# Fitting an Antibody to the Helices and Loops of a 2Fe-2S Protein

A surface that mixes greasy and charged groups poses a chemical problem: a binder must cover the nonpolar side chains without stripping water from polar atoms it cannot pair. This site, on a 2Fe-2S iron-sulfur cluster-binding protein from Colwelliaceae, set helical phenylalanines and a leucine among glutamates and loop backbone. The binder was an antibody Fv, numbered sequentially along each chain. All structures and binding outcomes here were computed predictions, with no affinity measurements behind them.

Target sequence: MGQVTFIETCGTVHEVEIAKGSTLLDAAIQNSIPGMPGACGGDAVCATCHCTVEDEWLNKLPEMSEDEFFMLQSMDDHQPNSRLGCQIRMKDDLDGMIVIVQDN

Starting heavy and light chains: VH: EVQLVQSGGGLVKPGGSLRLSCAASGITFSDRSASWVRQAPGKGLEWVSVIKVDGTTYYADSVKGRFTISRDNSKNTLYLQMNSLRAEDTAVYYCARNSDSGGMPGRFAYWGQGTLVTVSS VL: DIQMTQSPSSLSASVGDRVTITCRASQSIKKALNWYQQKPGKAPKLLIYAADFLQSGVPSRFSGSGSETEFTLTISSLHPDDFATYYCQQFGFGGTYTFGQGTKVEIK

Predicted structure:
């Protein structure tokens, strides 16, 4: 288990406990976090789980596939620290991670 | 301090084989993609091969079937096995490892010092 | 295969000059393009990633722009340390990574 803080663009904060190996998308759905509907079921083929990750955890994120990169490139709000929440599985060194859920 | 230290180059006759090694310290090969990039004398950079985190490999058409990229995570070492060498394979070979930050693909942030391979009769 | 074409092949410039190098992809690569600097006998150094993001530790006189098929590296005011060869590299097509042929920036 590890904690992740999801912050909506409006500023609403959600502190969520996530089982190791579960994705950020899975956790967002289970906790009814707005802005992360996961329309494609987590296959990195849609943009509905876009979030940004705070700098402290960037080096600990899993390597992005080219499919994830191209999906992110199609988004108007793409940033250097953008990720798809379906592509990030919880692991111990991500404990305390802060993500901002984009307007999906 | 991050270092990629290369070895294994040299002179070889056409049809011969060599194995290049790239040992990392300060970073690991297990959690990011790594590539080989070569540069023929007086020429530009040419990407040769990549090994992805999941073990999937891709090769440039010019080396496909002759070269094999691999890594040994327990030794934190990347390899390039080069078989059926040709004169046009003469180059300085660099190992390169992707950046840690954000997990961005194809972003060669760390480079070895280069190893010369000369294929000549 | 995706082809990356740089222009010019070489240029001569003076310290303080603004230098612009272009890279064209044979098909759209969105922003999947990096820029590298290489000095003789040295490994390449990453300058710009994802078309327009500055790599940590790289001076702000370097900038990148473009998307789809046309990309530009700009050095706003050339320094003596900037005389080198510059390469673009795509990283999102078919699992392959293709470099441009290089642009040599020489002292005038």
């Amino acid at each position: 288990m590890g904690q992740v803080t999801f912050i909506e663009t409006c500023g609403t904060v959600h502190e969520v406990e996530i089982a190791k190996g579960s994705t950020l998308l899975d956790a967002a759905i289970q906790n009814s976090i707005p802005g992360m509907p996961g329309a494609c079921g987590g296959d990195a083929v849609c943009a509905t789980c876009h979030c940004t990750v705070e700098d402290e955890w960037l080096n600990k994120l899993p390597e992005m596939s080219e499919d994830e990169f191209f999906m992110l490139q199609s988004m108007d709000d793409h940033q250097p620290n953008s990720r798809l929440g379906c592509q990030i599985r919880m692991k111990d060194d991500l404990d305390g991670m802060i993500v901002i859920v984009q307007d999906n | 301090e991050v270092q990629l230290v290369q070895s294994g180059g040299g002179l070889v006759k056409p049809g011969g084989s060599l194995r290049l090694s790239c040992a990392a310290s300060g970073i690991t090969f297990s959690d990011r993609s790594a590539s080989w990039v070569r540069q023929a004398p007086g020429k530009g950079l040419e990407w040769v091969s990549v090994i992805k985190v999941d073990g999937t490999t891709y090769y440039a058409d010019s080396v496909k079937g002759r070269f094999t990229i691999s890594r040994d995570n327990s030794k934190n070492t990347l390899y390039l096995q080069m078989n059926s060498l040709r004169a046009e394979d003469t180059a300085v070979y660099y190992c390169a490892r992707n950046s840690d930050s954000g997990g961005m693909p194809g972003r060669f942030a760390y480079w070895g010092q280069g190893t010369l391979v000369t294929v000549s009769s | 295969d995706i082809q990356m074409t740089q222009s010019p092949s070489s240029l001569s410039a003076s310290v303080g000059d603004r230098v612009t190098i272009t890279c064209r992809a044979s098909q759209s690569i969105k922003k999947a393009l990096n820029w590298y600097q290489q000095k003789p006998g040295k490994a390449p150094k990453l300058l710009i990633y994802a078309a327009d993001f500055l790599q940590s530790g790289v001076p702000s006189r370097f900038s990148g722009s473009g998307s789809e098929t046309e990309f530009t590296l700009t050095i706003s005011s050339l320094h003596p340390d900037d005389f080198a060869t510059y390469y673009c590299q795509q990283f999102g097509f078919g699992g392959t990574y293709t470099f441009g042929q290089g642009t040599k920036v020489e002292i005038k």

At the start, heavy CDR-H3 hydrogen-bonded through its backbone to target Leu58, Asn59, Met64 and Arg83, while the heavy chain's other loops met target Glu63 and Glu66. The light chain lay against target Phe69, Phe70, Gln73 and the His78–Pro80 loop. Each mutant was made from, and compared with, the best design so far, called the working design. Binder residues are labelled heavy or light.

## 1. Light Phe53Trp

Light Phe53Trp appeared to boost predicted binding. In CDR-L2, the phenylalanine had rested against target His78, Gln79 and Pro80, and tryptophan kept those partners. Its broader ring may have covered the loop more fully, and the backbone of light Lys31 also gained a hydrogen bond to target Gln73. This mutant became the working design.

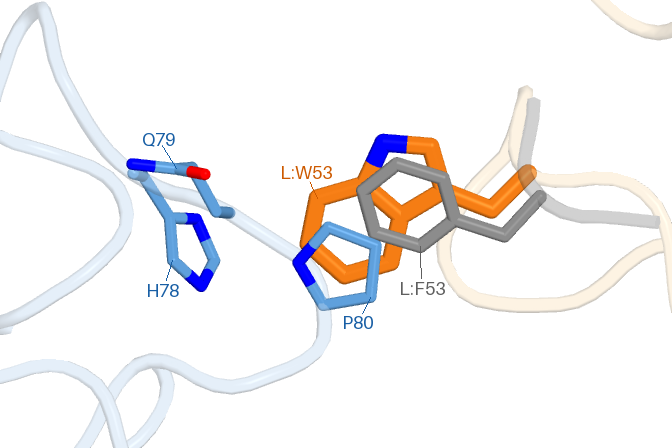
Light Phe53Trp beside target His78, Gln79 and Pro80, with the old side chain gray, the new one orange and target residues blue. Here and below, any dashes link polar atoms that lie close in one sampled model; some don't hold up in repeat predictions, and the text doesn't count them.

## 2. Heavy Ser33Pro and Met104Pro

With heavy Ser33Pro and Met104Pro together, the predicted advantage went to the mutant. In CDR-H1, heavy Ser33 had hydrogen-bonded to target Glu63, whereas proline packed against it. In CDR-H3, heavy Pro104 kept the methionine's contact with target Phe69. Heavy Pro105 gained contact with target Glu63 as heavy Arg32 and Val53 lost it, and the salt bridge from heavy Lys52 to target Glu66 disappeared.

Proline restricts the backbone, so stiffer loops may have outweighed the lost polar bonds, although neither mutation could be credited alone. Both were carried forward.

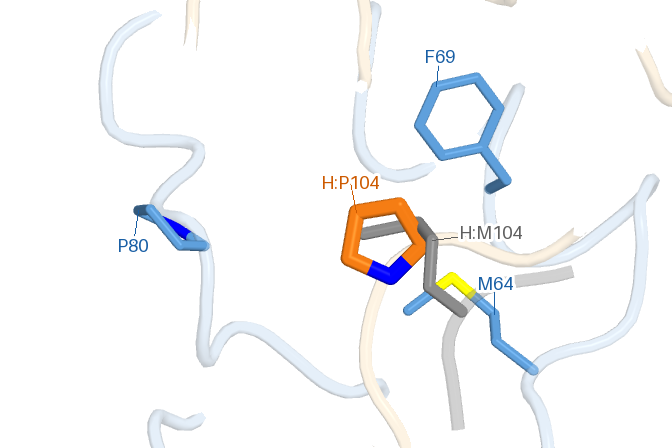
Heavy Met104Pro with target Met64, Phe69 and Pro80.

## 3. Light Trp53Thr

The light Trp53Thr mutant was predicted to bind less tightly than the working design. Threonine still reached target Pro80 but lost His78 and Gln79, suggesting that a short, branched side chain could not span this loop. Tryptophan stayed.

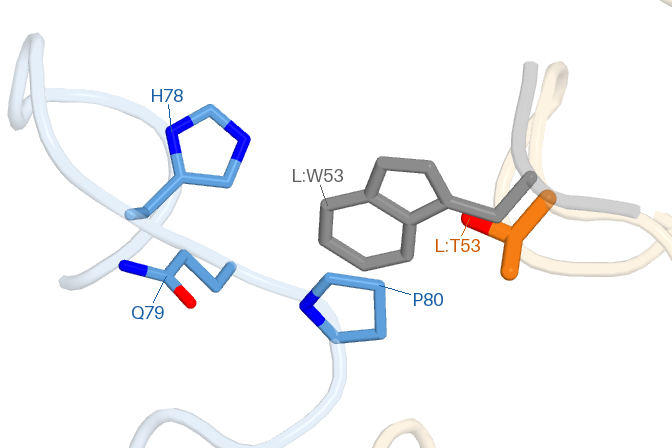
Light Trp53Thr with target His78, Gln79 and Pro80.

## 4. Heavy Gly102Arg and Pro105Thr

Set against the working design, the mutant with heavy Gly102Arg and Pro105Thr was a far weaker predicted binder. The backbone of heavy Gly102 had hydrogen-bonded to the backbone of target Leu58 and to target Arg83, while heavy Pro105 had lain against target Glu63, Met64 and Phe69. The mutant could not be placed reliably on the target, so its contacts were unknown. Either CDR-H3 mutation might have been responsible, and neither was kept.

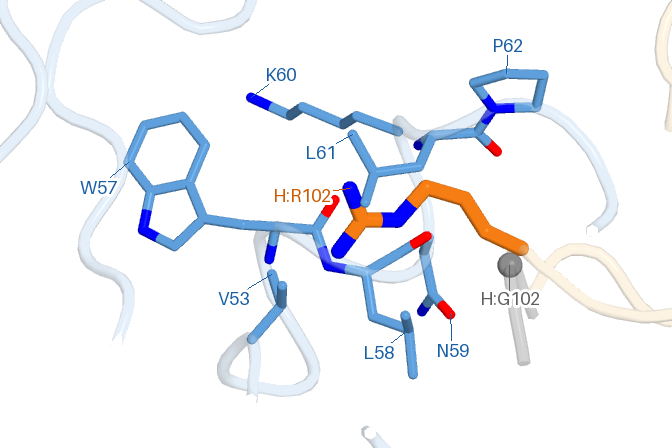
Heavy Gly102Arg, overlaid on the earlier design's pose, near target Leu58, Asn59, Leu61 and Pro62.

## 5. Light Gly95Tyr

Light Gly95Tyr had essentially no effect on computed binding. This CDR-L3 glycine had only grazed target Glu66, and tyrosine found no lasting partner. The added ring seemed to have nothing to cover, and the working design stood.

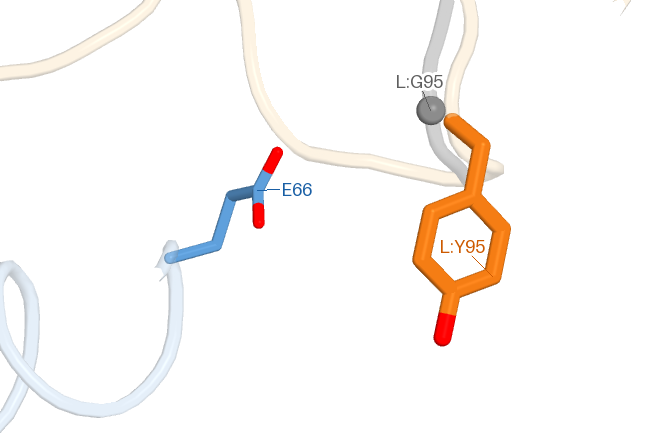
Light Gly95Tyr with target Glu66.

## 6. Heavy Asn98Arg and Pro105Arg

For the binder carrying heavy Asn98Arg and Pro105Arg, predicted association was strongly disfavored. Heavy Asn98 had hydrogen-bonded to target Glu63, which heavy Pro105 also touched, along with target Met64 and Phe69. Arginine can pair with glutamate, but only given room and suitable geometry, and here no credible arrangement of the complex emerged. The effects of the mutations could not be separated, and both were dropped.

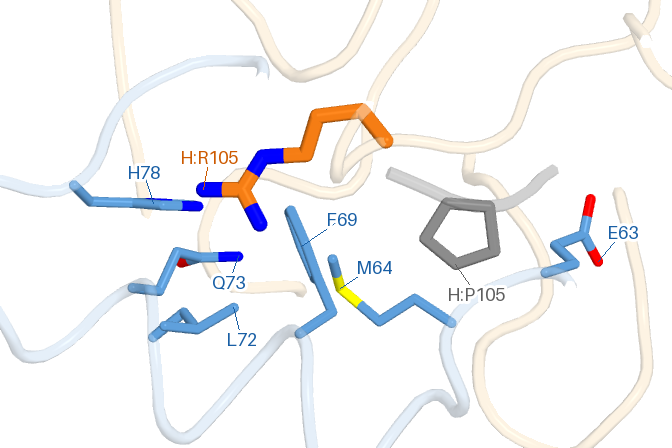
Heavy Pro105Arg, overlaid on the earlier design's pose, near target Glu63, Met64 and Phe69.

## 7. Heavy Gly102Gln

Heavy Gly102Gln appeared to compromise predicted binding severely. In place of the glycine's backbone bonds to target Leu58 and Arg83, there was no dependable binding geometry at all, so one mutation here sufficed to unsettle the complex. Glycine permits close approach and unusual backbone angles, and the loop may have needed either. It was retained.

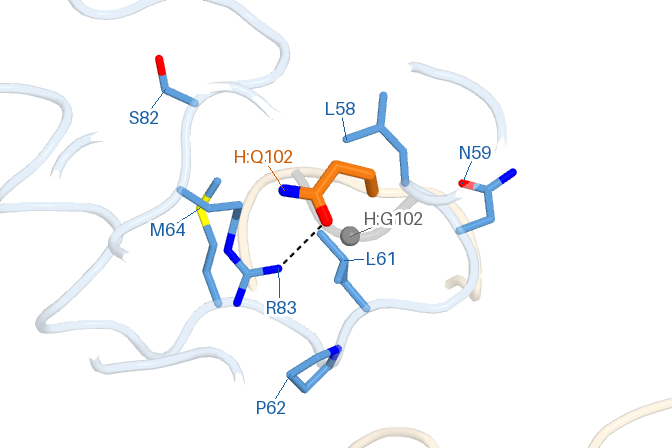
Heavy Gly102Gln among target Leu58, Asn59, Leu61 and Arg83.

## 8. Light Phe93Ala

Between light Phe93Ala and the working design, the computed binding advantage lay with the mutant. The CDR-L3 phenylalanine had touched target Phe70, while alanine merely brushed target Glu66. However, the backbone of neighboring light Gly94 now hydrogen-bonded to target Glu66, and light Ala32 shifted from target Phe70 to Phe69. Removing the ring plausibly let the light chain settle better against the helix. This became the working design.

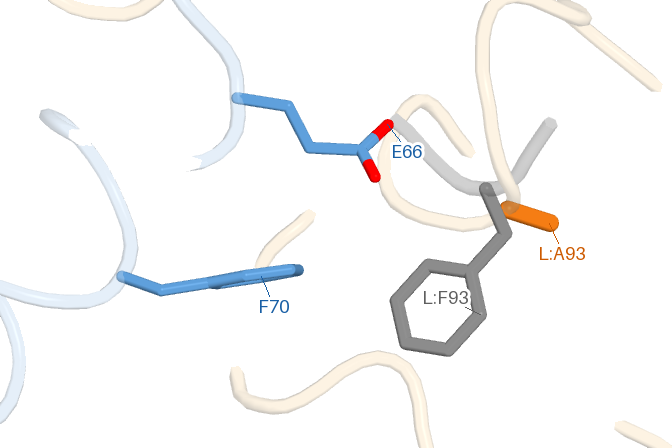
Light Phe93Ala with target Glu66 and Phe70.

## 9. Light Trp53Tyr

The complex with light Trp53Tyr was predicted to hold together less tightly. Tyrosine preserved the packing against target His78, Gln79 and Pro80 and even added a hydrogen bond to His78, so the contacts did not explain the loss. Perhaps that bond failed to repay the cost of taking the hydroxyl out of water. Tryptophan remained.

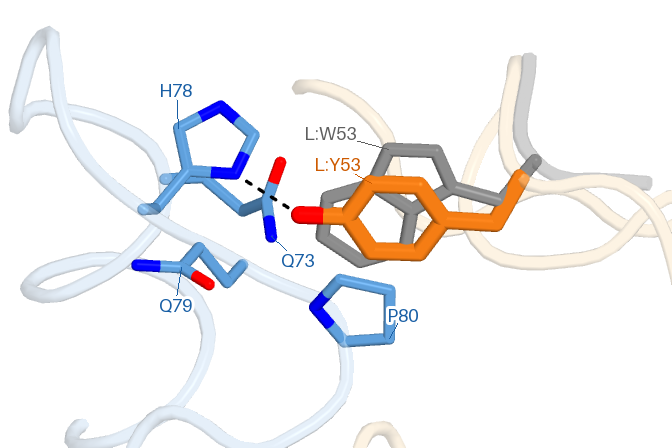
Light Trp53Tyr with target Gln73, His78, Gln79 and Pro80.

## 10. Heavy Gly103Ala

The heavy Gly103Ala mutant was modelled as a weaker binder than the working design. By this stage the glycine only skimmed target Leu58, Met64 and Pro80, and alanine packed against Leu58. Heavy Asp100 gained contact with target Asn59, and the backbones of heavy Ser101 and Gly102 bonded to target Asn59 and Met64, respectively. These gains left the result unexplained, though even a methyl group may have strained CDR-H3. The mutation was discarded.

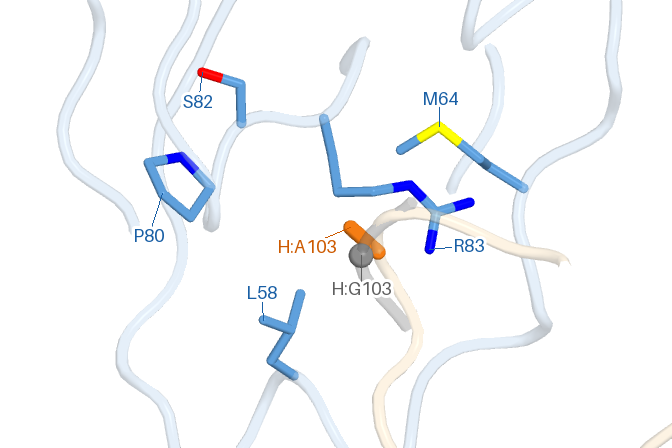
Heavy Gly103Ala with target Leu58, Met64, Pro80 and Arg83.

## 11. Light Trp53Phe

Light Trp53Phe made no clear difference to predicted binding. Both rings covered target His78, Gln79 and Pro80. Tryptophan's edge in the first mutant was therefore not reproduced, possibly because the surrounding design had changed. It was kept, but either ring seemed to suit the loop.

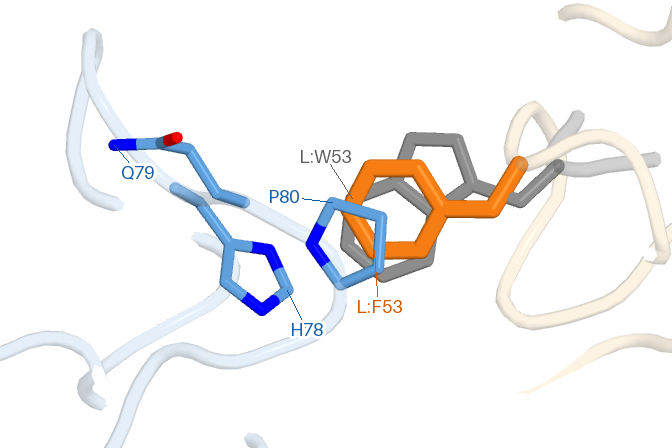
Light Trp53Phe with target His78, Gln79 and Pro80.

## 12. Heavy Gly102Tyr

With heavy Gly102Tyr, computed association was heavily disfavored relative to the working design. Tyrosine packed against target Leu58 and Asn81 and hydrogen-bonded to Asn59 and the backbone of Pro80 and Ser82, but the glycine's bonds to target Leu58 and Arg83 were gone. Heavy Lys52 and Pro105 gained contact with target Glu66, while light Gly94 lost its bond there and light Trp53 lost target His78 and Gln79. The ring apparently fitted only by displacing the wider interface, and glycine stayed.

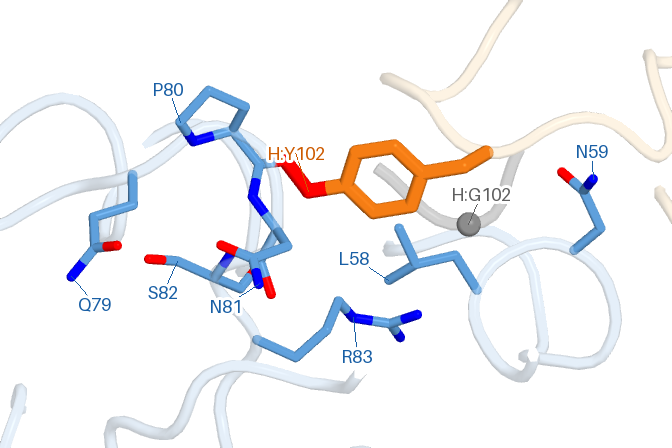
Heavy Gly102Tyr with target Leu58, Asn59, Pro80, Asn81 and Ser82.

## 13. Heavy Gly106Asn

Heavy Gly106Asn appeared to impair binding in the model. This CDR-H3 glycine had made only glancing contact with target Glu63. Asparagine hydrogen-bonded to target Glu66, while light Ala32 slipped from target Phe69 to Phe70. The new bond may have come at the price of a poorer overall fit, and the mutation was not kept.

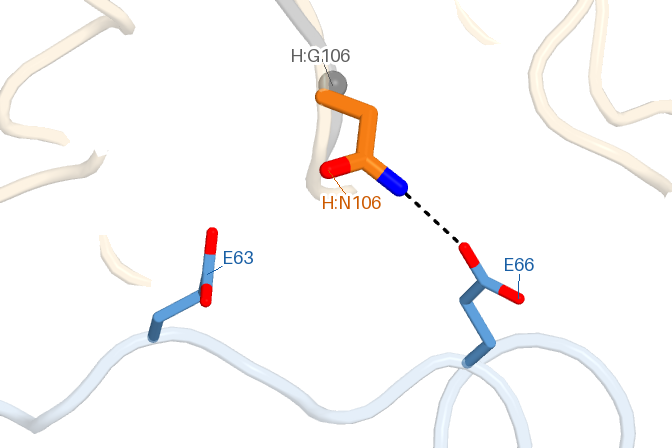
Heavy Gly106Asn with target Glu63 and Glu66.

## 14. Heavy Arg32Lys

Against heavy Arg32Lys, the working design held the predicted binding advantage. Both CDR-H1 side chains hydrogen-bonded to the backbone of target Leu61, so the contacts offered no explanation. Arginine's flat guanidinium group may simply have met that backbone with better geometry. Arginine was retained.

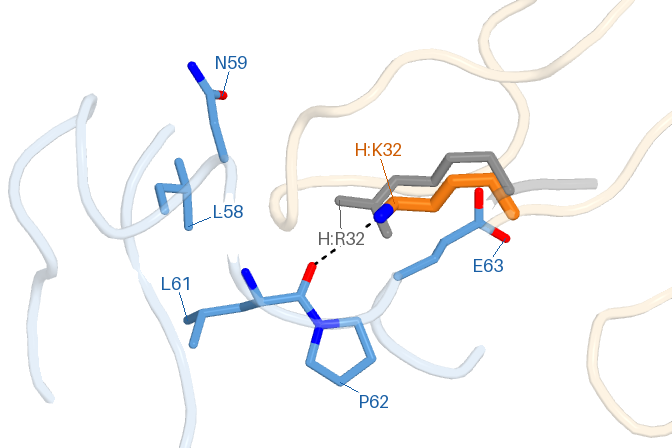
Heavy Arg32Lys with target Leu61, Pro62 and Glu63.

## 15. Heavy Asp100Ser

The heavy Asp100Ser mutant was expected to bind about as tightly as the working design, which was left unchanged. Aspartate and serine both lay at the fringe of target Asn59, suggesting that the charge at this CDR-H3 position mattered little.

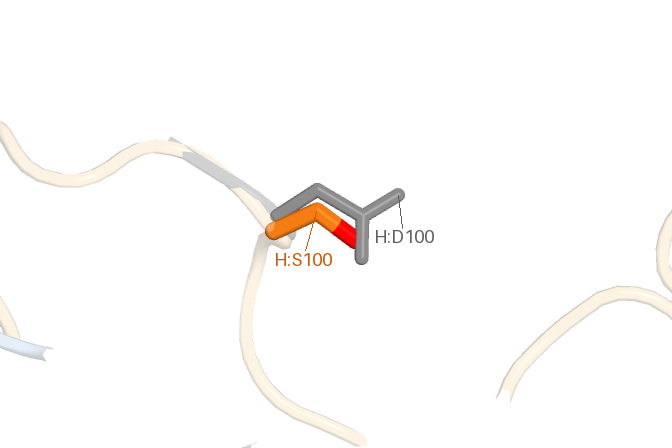
Heavy Asp100Ser, with no target residue close enough to be drawn.

## 16. Heavy Gly102Ser

The heavy Gly102Ser mutant was a much weaker predicted binder than the working design. Serine still hydrogen-bonded to target Arg83 and the backbone of Leu58, and it packed against target Leu58 and Leu61. Yet light Gly94 lost its bond to target Glu66, and light Ala32 moved from target Phe69 to Phe70. Even a small side chain seemed to disturb how the whole antibody sat, so glycine remained.

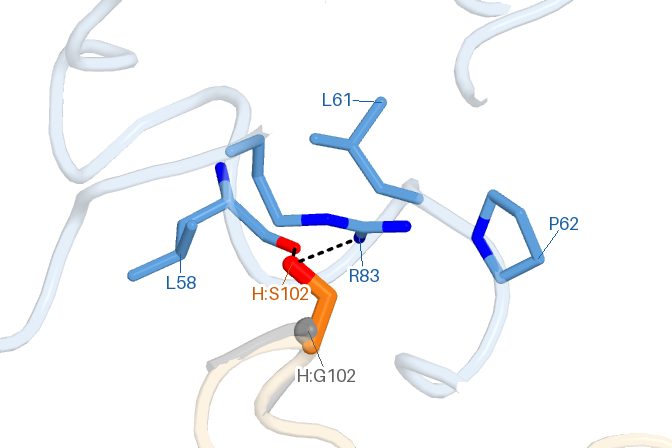
Heavy Gly102Ser with target Leu58, Leu61, Pro62 and Arg83.

## 17. Heavy Gly103Arg

Heavy Gly103Arg was strongly unfavorable for predicted binding. Arginine pressed against target Leu58, which glycine had only skimmed, and heavy Arg32 and Asp100 gained contact with target Pro62 and Asn59, respectively. Again light Gly94 lost target Glu66, and light Ala32 traded target Phe69 for Phe70. The penalty exceeded alanine's, consistent with little room for a side chain here, and the mutation was dropped.

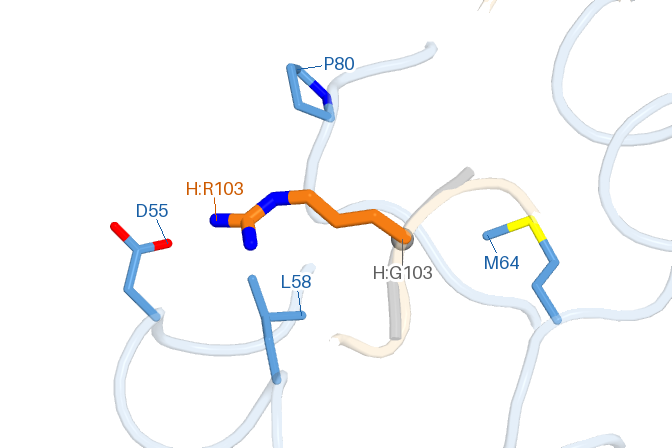
Heavy Gly103Arg with target Asp55, Leu58, Met64 and Pro80.

## The final design

The best design overall was the eighth mutant, carrying heavy Ser33Pro and Met104Pro with light Phe53Trp and Phe93Ala. It was predicted to bind far better than the starting antibody, with a confidently modelled interface.

Final heavy and light chains: VH: EVQLVQSGGGLVKPGGSLRLSCAASGITFSDRPASWVRQAPGKGLEWVSVIKVDGTTYYADSVKGRFTISRDNSKNTLYLQMNSLRAEDTAVYYCARNSDSGGPPGRFAYWGQGTLVTVSS VL: DIQMTQSPSSLSASVGDRVTITCRASQSIKKALNWYQQKPGKAPKLLIYAADWLQSGVPSRFSGSGSETEFTLTISSLHPDDFATYYCQQFGAGGTYTFGQGTKVEIK

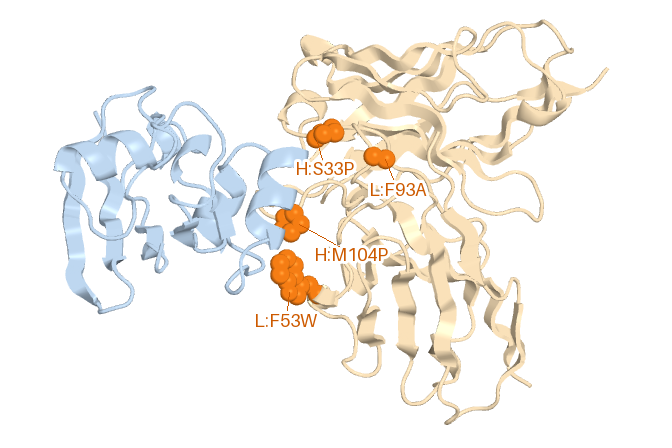
The whole final complex, with the target pale blue, the binder pale orange and the side chains that differ from the start shown as orange spheres.

## What this target wanted

The predictions favored glycine at heavy 102, whose backbone bonded to target Leu58 and Arg83, and at neighboring heavy 103 and 106. Every replacement tried at these positions lowered predicted binding, most consistently and sharply at heavy 102. Arginine was preferred to lysine at heavy 32, facing the backbone of target Leu61.

Target Phe69 formed a nonpolar hub, covered by heavy Pro104 and Pro105 and by light Ala32, Ala50 and Phe91, with light Lys30 and Lys31 meeting target Gln73 nearby. The prolines at heavy 33 and 104 were favored as a pair, and heavy Pro105 was never tested alone. The target's His78–Pro80 loop suited tryptophan or phenylalanine at light 53, rather than tyrosine or threonine. Alanine was favored over phenylalanine at light 93, apparently letting the light Gly94 backbone reach target Glu66.

Above all, the predictions argued against crowding the CDR-H3 glycines, and against assuming that an added hydrogen bond would improve the fit.